Substitutions in a nanobody against the ribonuclease VapC

The target is VapC, a bacterial ribonuclease from a family of toxin-antitoxin systems.

Target sequence: MVRALFDTNILIDYLSGILQAKKELAHYEYRAISTITWMEVMVGAQPDDEAAIRGWLASFDVLELDSQIADRAVAIRRTKKLRLPDAIVRATAQVHSLLLVSRNTKDFSADEPGIRVPYKV

Starting binder, a 116-residue nanobody: QVQLVESGGGLVQPGGRLRLSCAASGFTFSKYRMQWYRQSPGTERELVAAIWTDGSDADYGDSVKGRFTISRDNAKTTVYLEMNSLKPEDTATYYCSARNFPGSYWGRGTQVTVSS

The predicted pose of the binder on its target:
Amino acid sequence: MVRALFDTNILIDYLSGILQAKKELAHYEYRAISTITWMEVMVGAQPDDEAAIRGWLASFDVLELDSQIADRAVAIRRTKKLRLPDAIVRATAQVHSLLLVSRNTKDFSADEPGIRVPYKV
Amino acid sequence: QVQLVESGGGLVQPGGRLRLSCAASGFTFSKYRMQWYRQSPGTERELVAAIWTDGSDADYGDSVKGRFTISRDNAKTTVYLEMNSLKPEDTATYYCSARNFPGSYWGRGTQVTVSS
């Protein structure tokens, strides 16, 4: 069974009412996000929505940035031209052996093992 | 300016039915996921139902599945909630919402009271 980690843009798409994001999330029994993604979504939340968004985020396994992920993110940042938040997201997926699901084709190539680009909006 | 105006609330006996409407204006209605939330005094707002942009998919809260039906008419810019088999625990203020991240638009709510 495929286990997935979702980048921020997939969650923003879902919150913005994009049906393809709902369908993509429904493909996976296990769904994870990094602490980076949790923070990026919550920064965008408005007071009227915050409780609902926080409750929805709790349905994901929120994977913390630990020293193993930090070391991997440093290695990724040094060898690829990723900004550090993106390197942390990639490292989180690698350390946990998760499929990284993202629309960010600028930084994440669908040609790389472990990356899925599920739709275009 | 964005407006969401709920109507159709009222007093109804247990086992009864109601139909809520939410008339929307000030935005491109067909591009927004629409929702109904409810809140009783002393509790948090809870999702009742959501309907995706063309009406092709809907989600329901566990407590209302099989009893409530959400629908939308994009030509009339209106979302509906059909409420059947109403119970006292359905008593709440019902709010219409349009999802627009980073925030949502909210109506003022309509009161539904289920009591003998």

The site spans two largely helical stretches of the target, I12 to K22 and V41 to I53, and mixes hydrophobic side chains with charged ones such as K22, D48 and D49. Numbering runs sequentially along each chain, without an antibody numbering scheme. All structures and binding outcomes here are computational predictions, not measurements.

Each design is compared with the parent, meaning the best sequence so far. Substituted residues always belong to the binder, and their contact partners to the target.

1. The first design combines D59V and F101T. D59 in CDR2 forms a salt bridge with K22, while F101 in CDR3 sits against I12, L15, S16, V41, G44 and I53. The binder's predicted hold on the target is weaker. The variant cannot be placed reliably, so its contacts are unknown. Losing a charge pair or shrinking a large hydrophobic side chain could each be responsible.

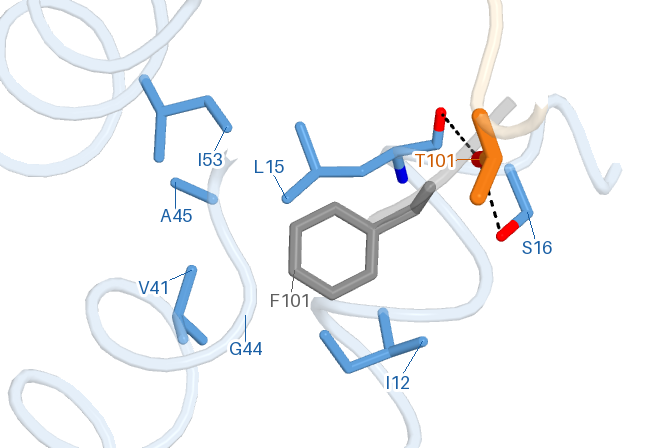
F101T beside target I12, L15, V41 and I53, with the old side chain gray, the new one orange and target residues blue, as in all close-ups. Dashes in these pictures mark polar contacts in a single prediction; the text goes by what most predictions agree on, which may be fewer bonds.

2. Next come F101I and S104H, both in CDR3. F101 occupies that mostly hydrophobic patch, and S104 hydrogen-bonds to D49 through backbone and side chain. This variant is predicted to be strongly affinity-lowering. No dependable binding geometry emerges. Isoleucine lacks the ring's reach and histidine may crowd the serine's position, but the effects cannot be separated.

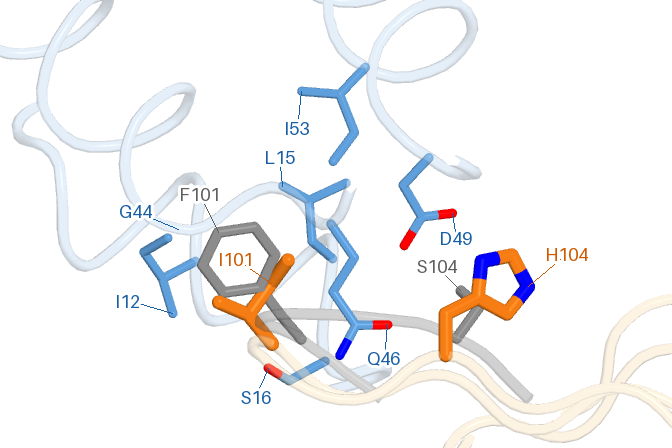
F101I and S104H with target I12, L15, Q46, D49 and I53.

3. W52V replaces a CDR2 tryptophan that lies across Y14, G17, I18, L19 and K22. The variant shows greatly improved predicted binding and becomes the parent. Valine touches only G17 and L19, but binder T53 gains a backbone-to-backbone hydrogen bond with G17, and binder R33 now rests against Y14 and S16. Binder R99 loses its contact with S16. The bulky indole probably kept neighbouring residues from seating closely, so a residue with many contacts can still be a poor fit.

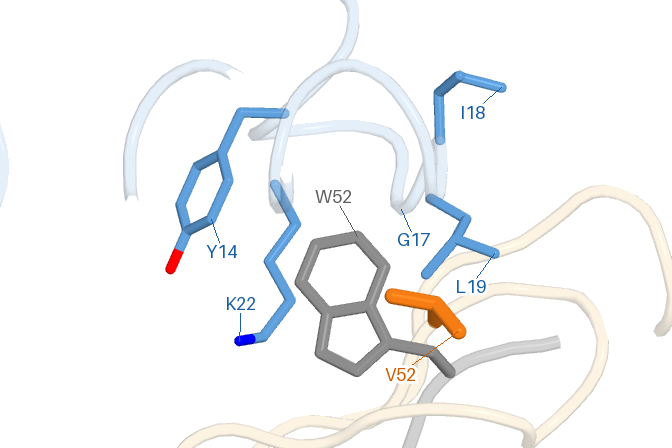
W52V with target Y14, G17, I18, L19 and K22.

4. D57S is paired with R99H. D57 in CDR2 touches L19 and forms a salt bridge with K22. R99 in CDR3 lies against L15, hydrogen-bonds to its backbone and pairs with D49. Predicted affinity goes down sharply. The modelled placement is uncertain. Both substitutions give up a charge pair, and the shorter, mostly neutral histidine seems unlikely to span L15 and D49 as arginine does.

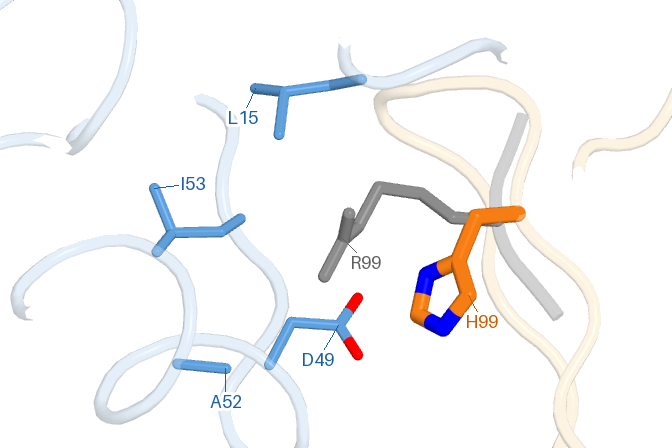
R99H with target L15, D49, A52 and I53.

5. P102I changes a CDR3 proline that rests on G44 and makes a backbone hydrogen bond to Q46. The modelled hold on the target is much weaker. There is no trustworthy complex to inspect. Proline restricts backbone geometry, so it may shape the loop that presents the binder's F101, something a hydrophobic replacement would not reproduce.

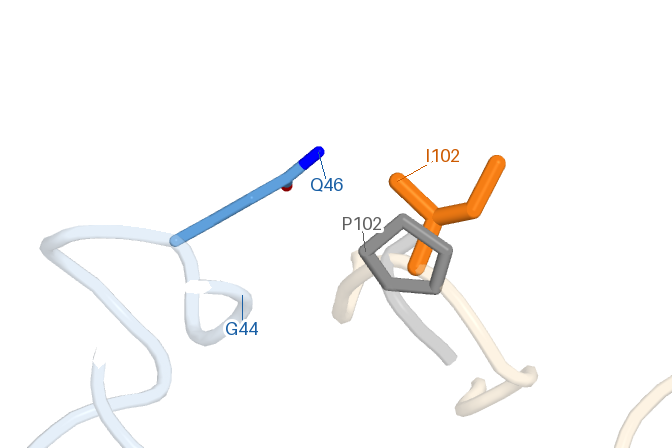
P102I laid onto the parent's pose, with target G44 and Q46.

6. This design makes P102G and S104N. P102 meets G44 and Q46, and S104 now hydrogen-bonds to Q46 and D49. The combination is computed to be strongly affinity-lowering. Its position on the target is unresolved. A more flexible loop would fit the explanation offered for P102I, although the larger asparagine could also contribute.

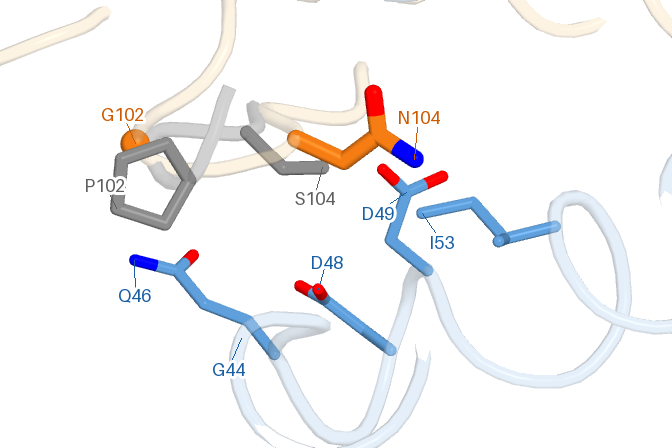
P102G and S104N laid onto the parent's pose, with target G44, Q46, D48, D49 and I53.

7. F101L is tried alone. In this parent, F101 contacts I12, L15, V41, G44, A45 and I53, with a backbone hydrogen bond to S16. The variant shows greatly reduced binding in the prediction. It finds no well-defined placement. Since leucine is also hydrophobic, the patch probably needs the size and flat shape of the ring.

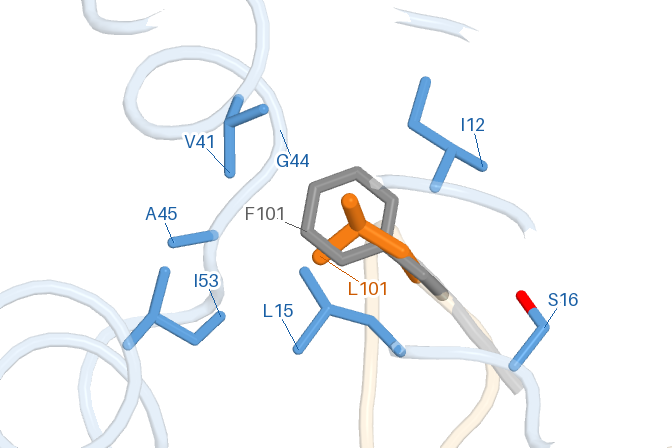
F101L with target I12, L15, S16, V41, G44, A45 and I53.

8. R99Y and F101P alter the arginine linking L15 to D49 and the ring in the hydrophobic patch. Predicted affinity falls steeply. Tyrosine lies against L15, D49 and I53 but makes neither the salt bridge nor the hydrogen bond to L15. Proline reaches only I12, L15 and S16. Binder N100 gains a hydrogen bond to S16, while binder S104 loses its backbone bond to Q46 and binder R33 leaves Y14. The new contacts apparently cannot make up for the lost charge pair and the emptier patch.

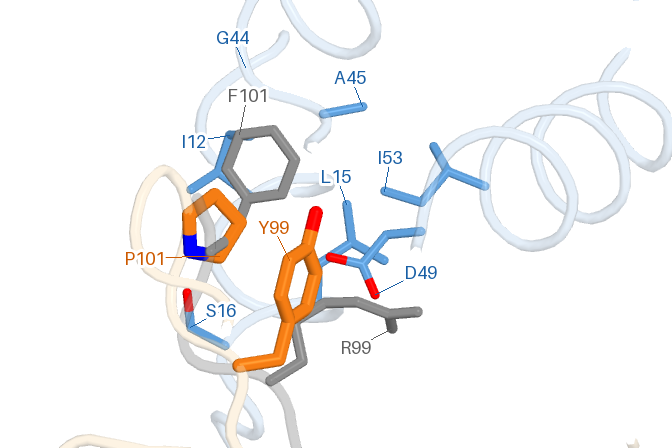
F101P and R99Y with target I12, L15, S16, D49 and I53.

9. A58V and N100H change residues at the margin: A58 in CDR2 only grazes K22, and N100 in CDR3 just brushes S16. The binder's predicted grip is much weaker. The variant cannot be positioned with confidence, and such light original contacts do not explain why. An effect on loop shape is possible.

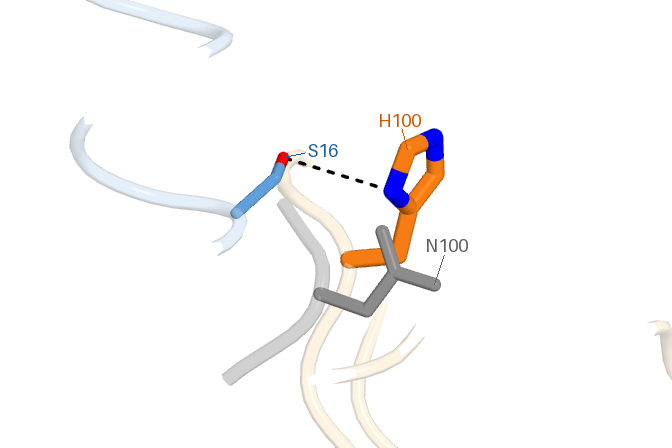
N100H with target S16.

10. D57N comes with G103N. D57 touches L19 and forms a salt bridge with K22, while G103 in CDR3 makes only glancing contact with Q46. This variant is predicted to be affinity-enhancing and becomes the parent, retaining W52V. N57 still lies against L19 and K22, with a hydrogen bond replacing the salt bridge, and N103 remains marginal to Q46. A neutral amide may suit the spot beside L19, especially as binder D59 still pairs with K22, but neither substitution can be credited individually.

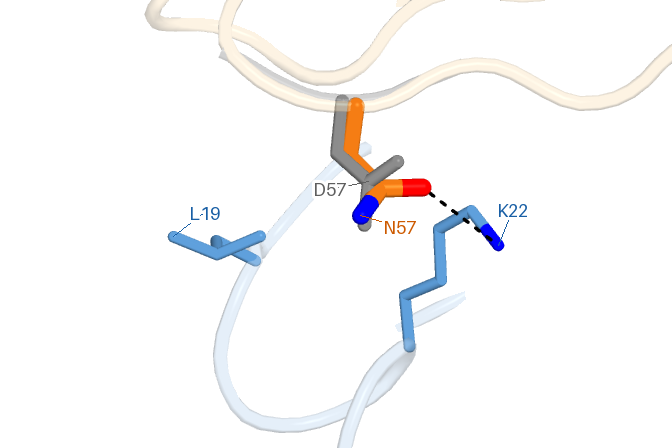
D57N with target L19 and K22.

11. S104G removes the side chain of a serine that, in the new parent, hydrogen-bonds to Q46 and D48 and touches D49. The variant shows reduced predicted binding. Glycine keeps only the backbone bond to Q46. Binder R99 also loses its hydrogen bond to L15, and framework W106 loses contact with D48. The small hydroxyl side chain likely helps secure this part of CDR3.

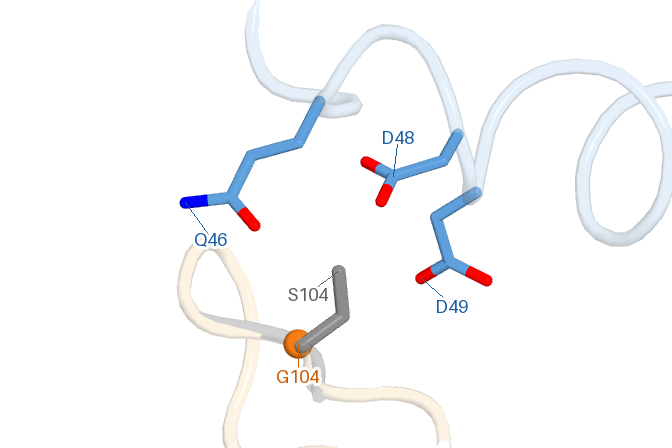
S104G with target Q46, D48 and D49.

12. R33N shortens a CDR1 arginine that runs along Y14, L15, S16 and G17, hydrogen-bonding to Y14 and the S16 backbone. Predicted affinity goes down substantially. The binder shifts, and asparagine makes just a hydrogen bond to the S16 backbone. Binder V52 and T53 lose their contact and backbone bond, respectively, with G17, and framework Y37 leaves A52. Binder D59 picks up L19 and binder R99 picks up S16. Arginine's length probably keeps the surrounding interface aligned.

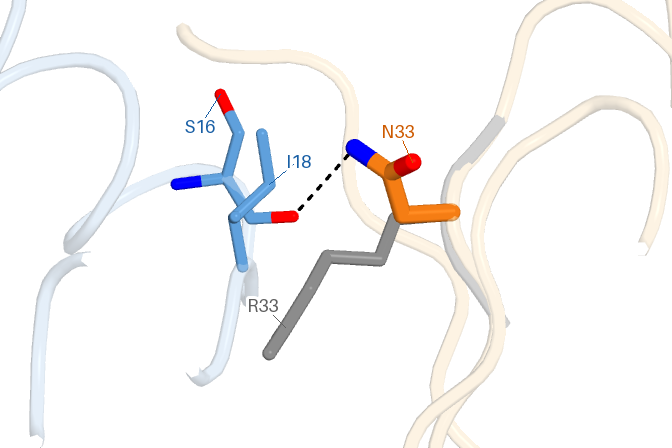
R33N with target S16 and I18, the old binder laid onto the new pose.

13. V52T and T53S are conservative CDR2 substitutions. V52 sits against G17 and L19, and T53 touches G17 and bonds to its backbone. The computed hold on the target is much weaker. No reliable arrangement is found. A hydroxyl beside L19 may be unfavourable, or losing threonine's branch may loosen the backbone pairing.

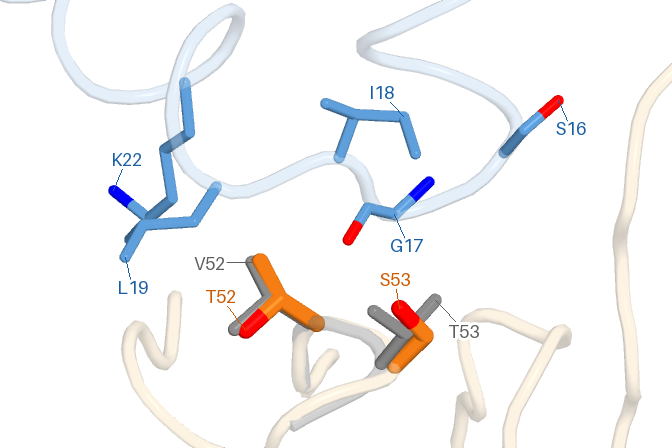
V52T and T53S laid onto the parent's pose, with target S16, G17, I18, L19 and K22.

14. R99Y returns, this time with F101I. R99 still links L15 and D49, and F101 still fills the patch around I12, V41 and I53. The pair is predicted to be strongly affinity-lowering. The geometry is too uncertain to read, but the result agrees with earlier designs that gave up the positive charge or the ring.

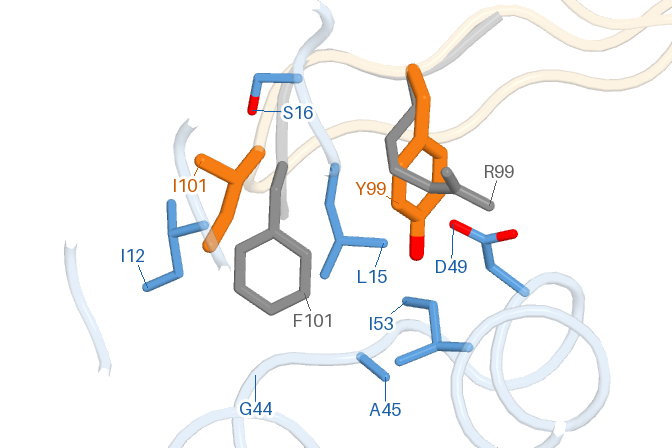
F101I and R99Y laid onto the parent's pose, with target I12, L15, D49 and I53.

15. Y32H changes a CDR1 tyrosine that only skims S16. The variant shows essentially unchanged predicted binding and is not carried forward. Histidine makes the same light contact, suggesting that either ring can serve at this peripheral position.

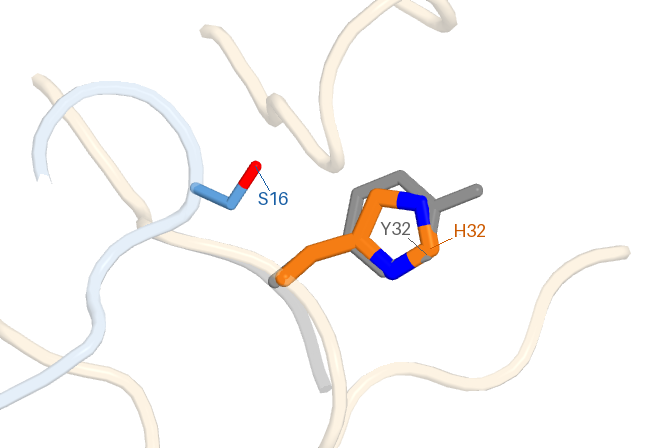
Y32H with target S16.

16. This design has D59N and N100D. D59 hydrogen-bonds to Y14 and forms a salt bridge with K22, while N100 lightly touches S16. Predicted affinity drops sharply. The binder's placement is unreliable. With position 57 already neutral, D59N removes the remaining charge partner of K22, which is a plausible cause. The new charge at 100 could also matter, since N100H was part of a weaker design too.

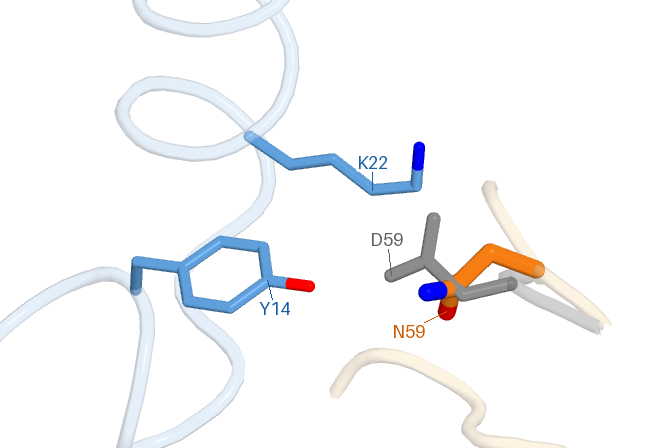
D59N laid onto the parent's pose, with target Y14 and K22.

The best design overall is design 10, carrying W52V, D57N and G103N. It is predicted to bind far better than the start, with a confidently modelled interface.

Final sequence: QVQLVESGGGLVQPGGRLRLSCAASGFTFSKYRMQWYRQSPGTERELVAAIVTDGSNADYGDSVKGRFTISRDNAKTTVYLEMNSLKPEDTATYYCSARNFPNSYWGRGTQVTVSS

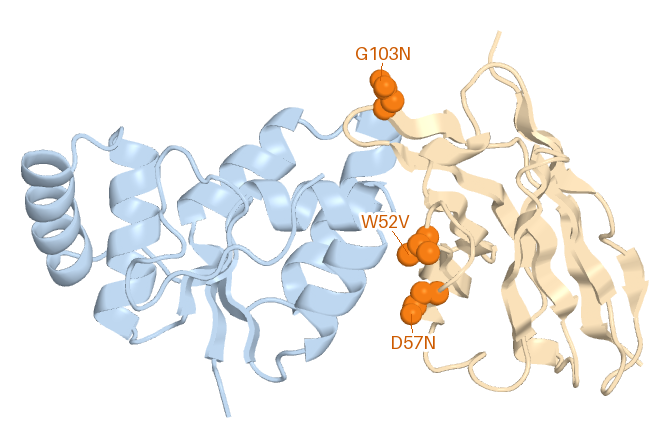
The final complex, with the target pale blue, the binder pale orange and side chains that differ from the start as orange spheres.

For this target, the predictions favor an aromatic F101 in the patch formed by I12, L15, V41 and I53, followed by a rigid P102. They favor a small hydroxyl at 104 for Q46 and D48, and a long R33 along the target's Y14 to G17. A compact hydrophobic valine at 52 appears to let T53 pair with the G17 backbone. Position 57 accepts a neutral amide, at least alongside N103, and position 32 tolerates histidine.

The binder's R99 and D59 look worth keeping as charge partners for the target's D49 and K22, although they were only changed in combinations. The same caveat applies to keeping T53, A58 and N100. The clearest things the predictions advise against are tryptophan at 52, an aliphatic replacement at 101, losing the proline at 102, and shortening the side chains at 33 or 104.